# Fitting a nanobody to a DUF5615 domain

A surface that mixes oily side chains, charged groups and exposed backbone poses a chemical problem: a binder must cover it while repaying the cost of stripping water from its polar atoms. Here that surface belongs to a bacterial DUF5615 domain-containing protein, and the binder is a 125-residue nanobody.

Target sequence: MKLLADENIDKPIVARLRVDGHIVFYVAEIGPGLPDNKVIELSNKEEALLLTADKDFGELVFRQSLIMQGVILIRLAGLPSGYKAELVSKVIKEHI

Starting nanobody: QVQLVESGGGLVQAGGSLRLACIASGRHVSNMPFAWFRQAPGKEREFVAAIAGSSRRTYYGESVKGRFTISRDNAKNTVYLQMNRLKPEDTAVYFCAAESDELYGSLFILDLDFWGQGTQVTVSS

Structure prediction before any mutation:
């Protein structure tokens, strides 16, 4: 599938999803500091699911239907990045 | 829903050992990934150890590497934390935790929502 990973997503998560065979557009690689409206535009242009750790942004996108493909909100602060990557990989495989 | 119950805490002298257990019950607990956290009074909750589901890969916080070992018994839906060479700074309430995943239409939330009540570990000098 296609995903757009917000800048706040740990690099090991992005790397794992690419190894899993997903196409991942990563804001930290494209342009650090990209405004939210440009993130939304890019996600819709690429028909990508948004992956973000920002609760307010993720909920706003959902409530206002700003991204057609939907959003995954990750709230796993405090866990090691490798472990987070395993959890995210599992969720996408099993539920999406 | 997942319920987590910790046990095995207590008082031990520095240099000693304890083994904590986290027993999981509920839906989809087989091969479930688990994490241990701890919280000392006046401090923020600290990551201790985690074990992945089917891969069984383990992760450790820097302060416990080489001293603590996480393991699991899938037949009992139980995760263990073997704590060796305990130090007074290991004194804390130890919590077992698991992630929740929730779907609300086009919103999917992955959060660390399931927590046990904690078990006290006290290491005296």
């Amino acid at each position: 599938m296609k995903l757009l990973a917000d800048e706040n997503i740990d690099k090991p998560i992005v790397a794992r999803l690419r190894v899993d065979g997903h196409i991942v557009f990563y804001v930290a690689e494209i342009g650090p500091g990209l405004p939210d409206n440009k993130v939304i535009e890019l996600s819709n242009k690429e028909e990508a699911l948004l992956l973000t750790a920002d609760k307010d942004f993720g909920e706003l996108v959902f409530r206002q239907s700003l991204i057609m493909q939907g959003v995954i909100l990750i709230r796993l602060a405090g866990l090691p990045s490798g472990y987070k990557a395993e959890l995210v990989s599992k969720v996408i495989k099993e539920h999406i | 829903q997942v319920q987590l119950v910790e046990s095995g805490g207590g008082l031990v002298q520095a240099g000693g050992s304890l083994r904590l257990a986290c027993i999981a019950s509920g839906r989809h607990v087989s091969n479930m990934p688990f994490a241990w956290f701890r919280q000392a009074p006046g401090k923020e909750r600290e990551f201790v150890a985690a074990i992945a589901g089917s891969s069984r890969r383990t992760y450790y916080g820097e302060s416990v590497k080489g001293r603590f070992t996480i393991s699991r018994d899938n037949a009992k839906n139980t995760v263990y934390l073997q704590m060796n060479r305990l130090k007074p700074e290991d004194t804390a309430v130890y919590f077992c935790a698991a992630e929740s995943d929730e779907l609300y239409g086009s919103l999917f939330i992955l959060d660390l929502d399931f927590w046990g009540q904690g078990t006290q570990v006290t290491v005296s000098s």

All structures are models, and whether a mutation strengthens, weakens or maintains binding is decided by calculation rather than measurement. Numbering runs sequentially along each chain, not by an antibody scheme. Every mutation is in the binder, and each variant is built on and compared with the template, the best design so far.

## CDR1 and the CDR3 strand

Does P33T hurt binding? In CDR1, P33 rests against Y83 and L87 on a target helix.

Yes, it is predicted to. T33 keeps both contacts and binder N31 gains a backbone hydrogen bond to target K90, but binder E99 loses touch with target L87. Threonine may be too polar here, or lack proline's useful stiffness.

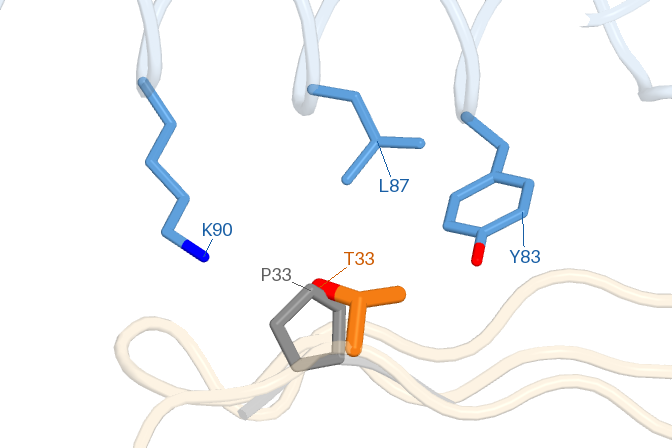
P33T beside target Y83, L87 and K90, with the old side chain gray, the new one orange and target residues blue. Only one of the repeated predictions is pictured each time, with dashes for its possible hydrogen bonds; only those that persist from model to model count as bonds in the text.

Would S106L+L107I disrupt binding? In CDR3, S106 pairs backbone to backbone with target V71, while L107 lies against target F62 and V71.

Yes, modelled binding weakens. The new residues keep the same partners, so the contacts explain little, and neither mutation can be blamed separately.

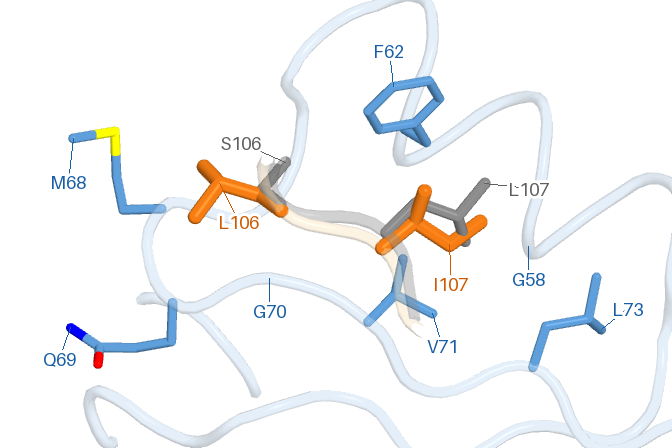
S106L+L107I near target F62, G70, V71 and L73.

Would Y104P loosen the binder's grip? This CDR3 tyrosine only grazes target F62.

Yes, the predicted loss is large. P104 has no stable contact, and three neighboring interactions vanish: binder D101 with target H95, binder S106 with target V71, and binder F108 with target V91. Proline's restricted backbone probably distorts the loop.

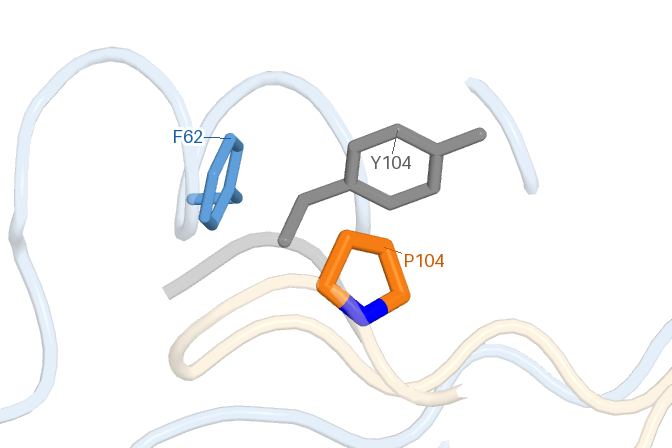
Y104P beside target F62.

Is binding increased, decreased or unchanged by P33Y, which again replaces the proline against target Y83 and L87?

Increased, by prediction, and this variant becomes the template. Y33 keeps both partners and adds target E86 and K90. A broad ring can plausibly cover more of the helix than either proline or threonine.

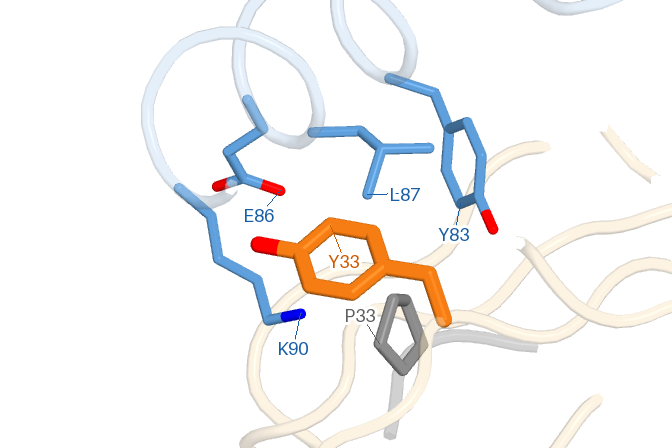
P33Y with target Y83, E86, L87 and K90.

Does F34K+S106E hurt binding? Both old residues make backbone hydrogen bonds, F34 in CDR1 to target Y83 and S106 to target V71.

Yes, computed binding falls. Both bonds survive, but the new charges find no salt bridge, and binder R57 sits near the like-charged target R16. F34 usually faces a nanobody's core, so lysine there may also unsettle the fold.

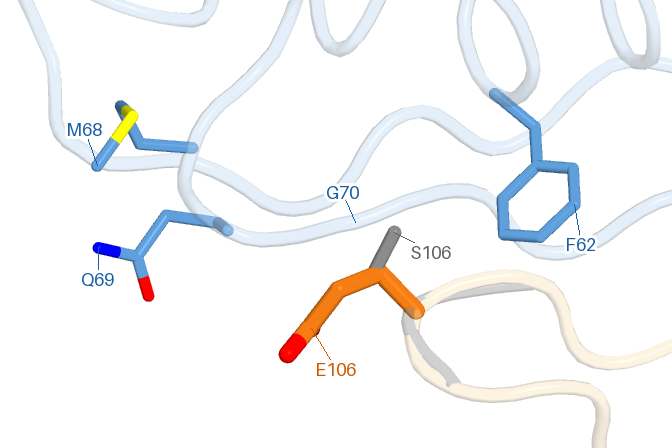
S106E near target F62, M68, Q69 and G70.

Would I109F disrupt binding? This CDR3 isoleucine leans on target strand residue L73.

Yes, severely in the model. F109 still touches L73, so the contacts give no clear cause. The ring may be too bulky, or less suited to this strand than a β-branched side chain.

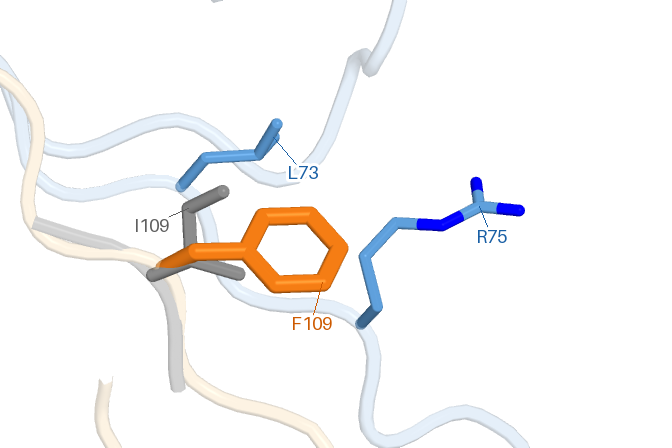
I109F with target L73 and R75.

## The ends of CDR3 and the CDR2 face

Would E99D weaken the grip? In the template, E99 of CDR3 touches target L87 and forms a salt bridge with target K90.

Yes, it should weaken it greatly. D99 retains both interactions, and binder Y59 even gains a hydrogen bond to the backbone of target G82. Perhaps the shorter side chain holds its charge too close to nonpolar surface.

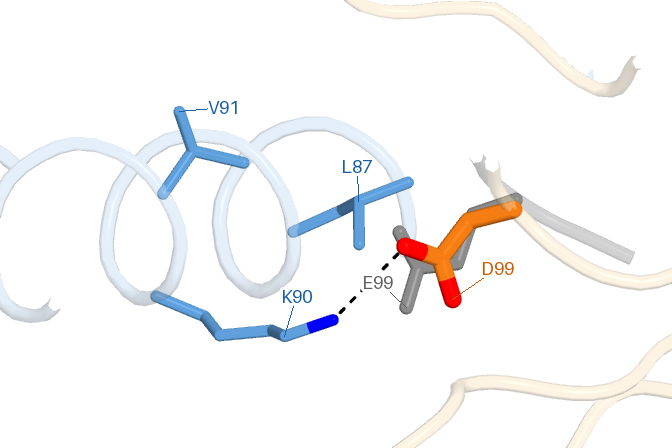
E99D with target L87, K90 and V91.

Does A52V+D111E raise, lower or preserve binding? A52 in CDR2 hardly reaches target Y83 and E86, while D111 in CDR3 forms a salt bridge with target R75.

It raises predicted binding, and both mutations enter the template. V52 settles against Y83 and E86, E111 keeps the bridge, and binder Y59 now packs against E86 too. Valine may fill a gap, though the pair shares the credit.

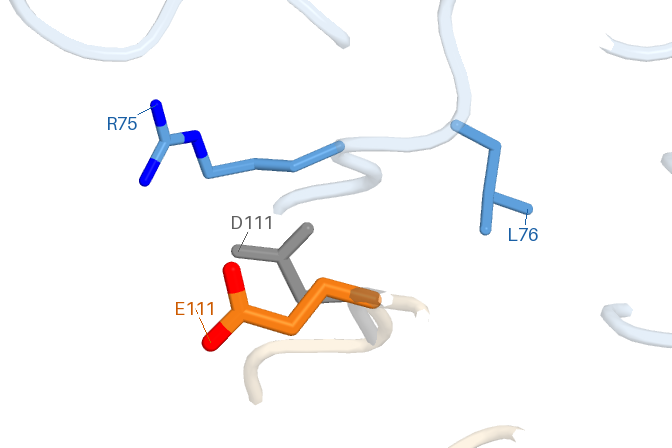
D111E with target R75 and L76.

Does R57N+L107Y hurt binding? R57 in CDR2 bridges to target E86 but lies near target R16, and L107 touches target F62 and V71.

No, predicted binding is essentially unchanged, and the template stays. N57 trades the bridge for a hydrogen bond and removes the like-charge pairing. Y107 adds target G58, E59 and L73. Gains and losses may cancel, or both changes may be neutral.

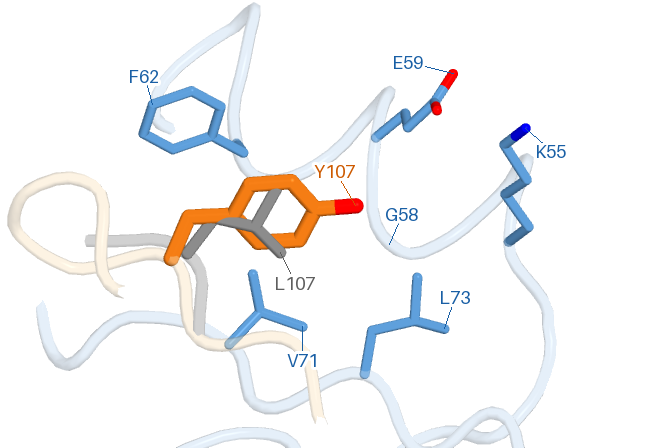
L107Y with target G58, E59, F62, V71 and L73.

Would Y33A+L107F disrupt binding? Y33 covers target Y83, E86, L87 and K90, while L107 meets target F62 and V71.

Yes, binding is expected to drop. A33 keeps only Y83, and binder E99 loses target L87, although F107 reaches the same residues as Y107 did. Given the earlier gain from P33Y, losing that ring is the likelier cause.

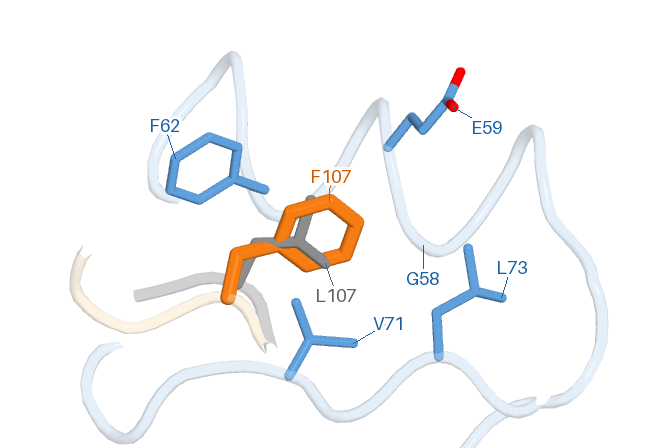
L107F with target G58, E59, F62, V71 and L73.

Would Y59Q+S106A loosen the grip? Y59, by CDR2, covers target P80, G82, Y83 and E86 and hydrogen-bonds to E86. S106 pairs with target V71.

Yes, the predicted loss is large, and no reliable bound arrangement emerges. New contacts therefore cannot be read, but glutamine lacks the flat ring that plausibly suits this patch.

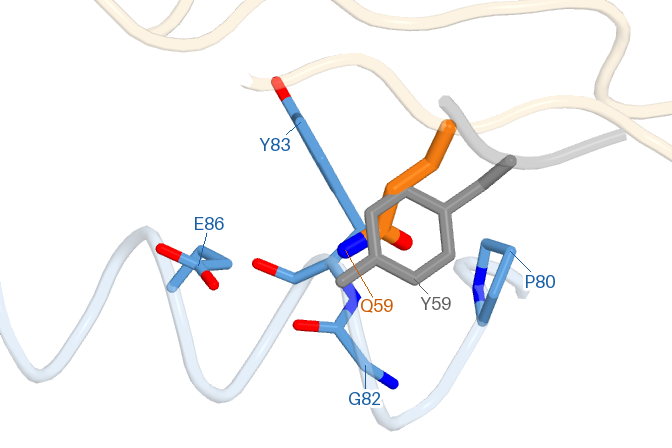
Y59Q with target P80, G82, Y83 and E86.

Is binding increased, decreased or unchanged by Y59G alone, which removes the side chain covering target P80, G82, Y83 and E86?

Sharply decreased in the calculation, again without a trustworthy binding position. This substitution suffices by itself, suggesting that the tyrosine anchors the interface, although glycine may also loosen the backbone.

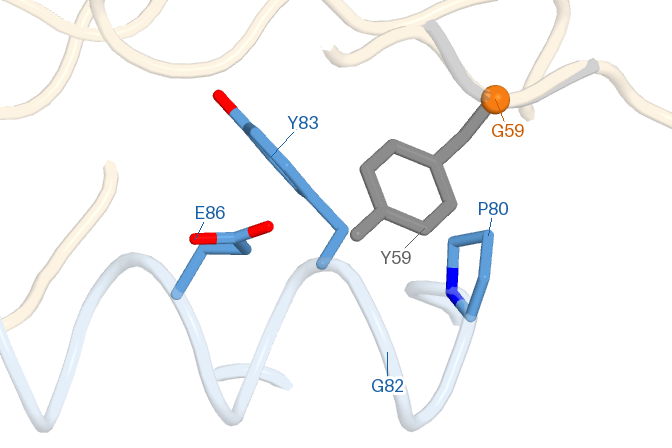
Y59G, overlaid on the template's pose, with target P80, G82, Y83 and E86.

## CDR3 between the target's strand and helix

Does I109V+L112I hurt binding? I109 contacts target L73, and L112 contacts target L79.

No, it is predicted to help, and the pair joins the template. V109 only brushes L73, while I112 touches target L76 as well as L79, and binder D101 gains target V91. Better filling of the leucine-rich patch is a plausible reason, but neither mutation is tested alone.

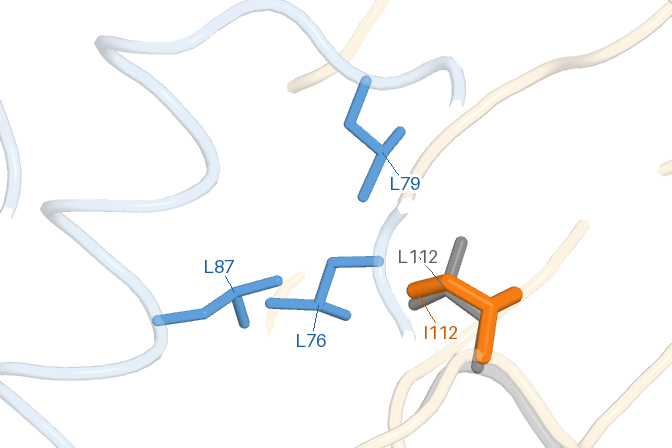
L112I with target L76, L79 and L87.

Would V52I+L110I disrupt binding? V52 touches target Y83 and E86. L110 pairs with the backbone of target L73 and R75 and nestles among target I74, L76, L87, V88 and V91.

Yes, modelled binding declines. I52 keeps its partners. I110 keeps the backbone bonds and gains target I72, but loses I74, L76 and L87. Isoleucine branches nearer the backbone and may fill this pocket less well, though position 52 could contribute.

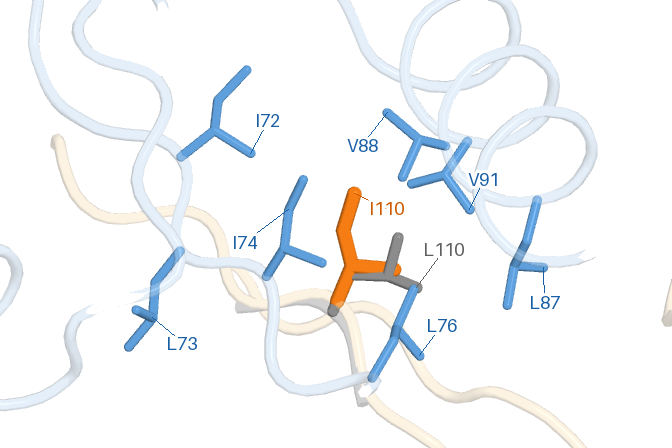
L110I with target I72, I74, L76, L87, V88 and V91.

Would E99I+D101A weaken the grip? E99 touches target L87 and bridges to target K90, while D101 touches target V91 and hydrogen-bonds to target H95.

No, it should improve it, and this variant becomes the template. Both polar links disappear, and A101 scarcely meets V91, but I99 packs against target L76, L79, Y83 and L87. Binder Y33 trades target Y83 and E86 for V91. Nonpolar packing probably suits position 99 better than a partly buried charge, consistent with E99D, though D101A may also help.

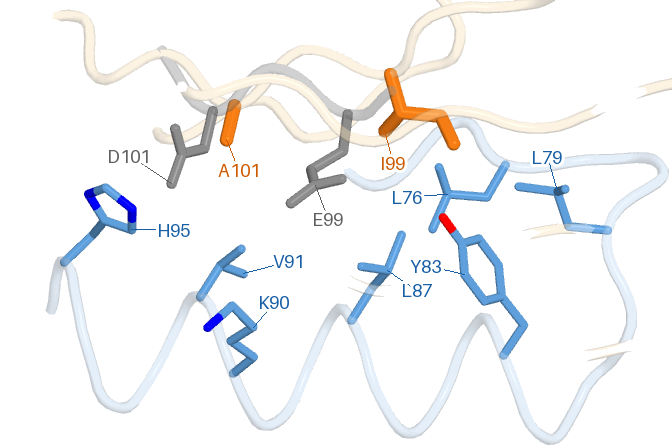
E99I+D101A with target L76, L79, Y83, L87, K90, V91 and H95.

Does N31V+L103V raise, lower or preserve binding? Neither N31 in CDR1 nor L103 in CDR3 holds a stable target contact in the template.

It roughly preserves computed binding, and the template stays. Neither valine engages the target, which may explain the indifference, although binder I99 loses contact with target Y83 and L87.

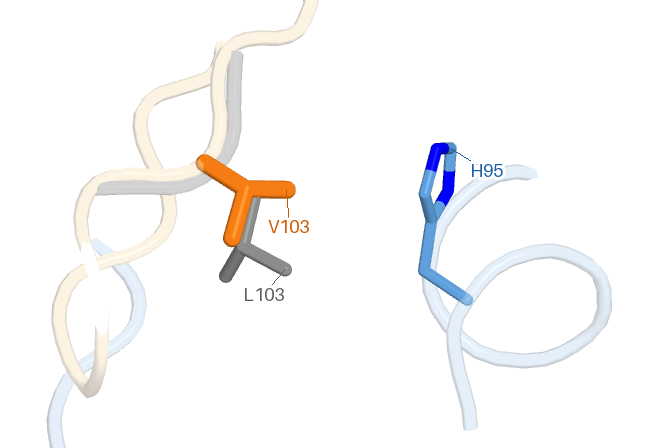
L103V near target H95.

## What the target wants

The best design carries P33Y+A52V+E99I+D101A+I109V+D111E+L112I. Its interface is modelled with confidence, and its predicted binding is far better than that of the starting nanobody.

Final nanobody: QVQLVESGGGLVQAGGSLRLACIASGRHVSNMYFAWFRQAPGKEREFVAAIVGSSRRTYYGESVKGRFTISRDNAKNTVYLQMNRLKPEDTAVYFCAAISAELYGSLFVLEIDFWGQGTQVTVSS

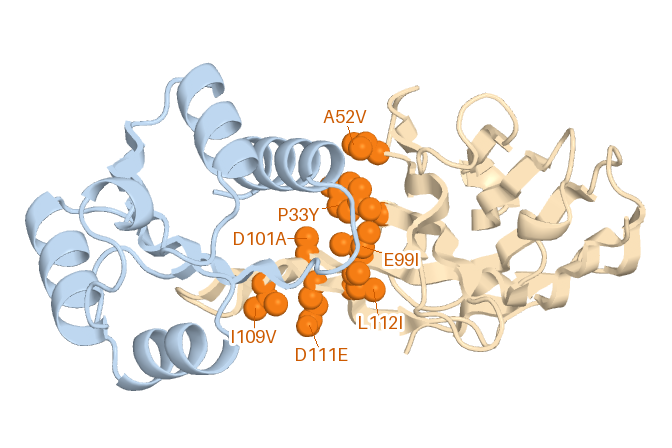
The final complex, with the target pale blue, the binder pale orange and the mutated side chains as orange spheres.

The predictions favor a CDR3 that pairs its backbone with target V71, L73 and R75 through binder positions 106, 108, 110 and 112. Binder F108 and L110 fill the space between strand and helix, while aliphatic side chains at 99 and 112 join framework F37 and F47 around target L79.

Along the target helix, the models favor tyrosines at binder 33 and 59, with valine at 52 and arginine at 57 facing target E86. Position 109 does well with valine or isoleucine, and 111 with an acid beside target R75.

The predictions argue against proline at 104, phenylalanine at 109, aspartate at 99 and loss of the ring at 59. Less certainly, they discourage shrinking Y33 or swapping L110 for isoleucine.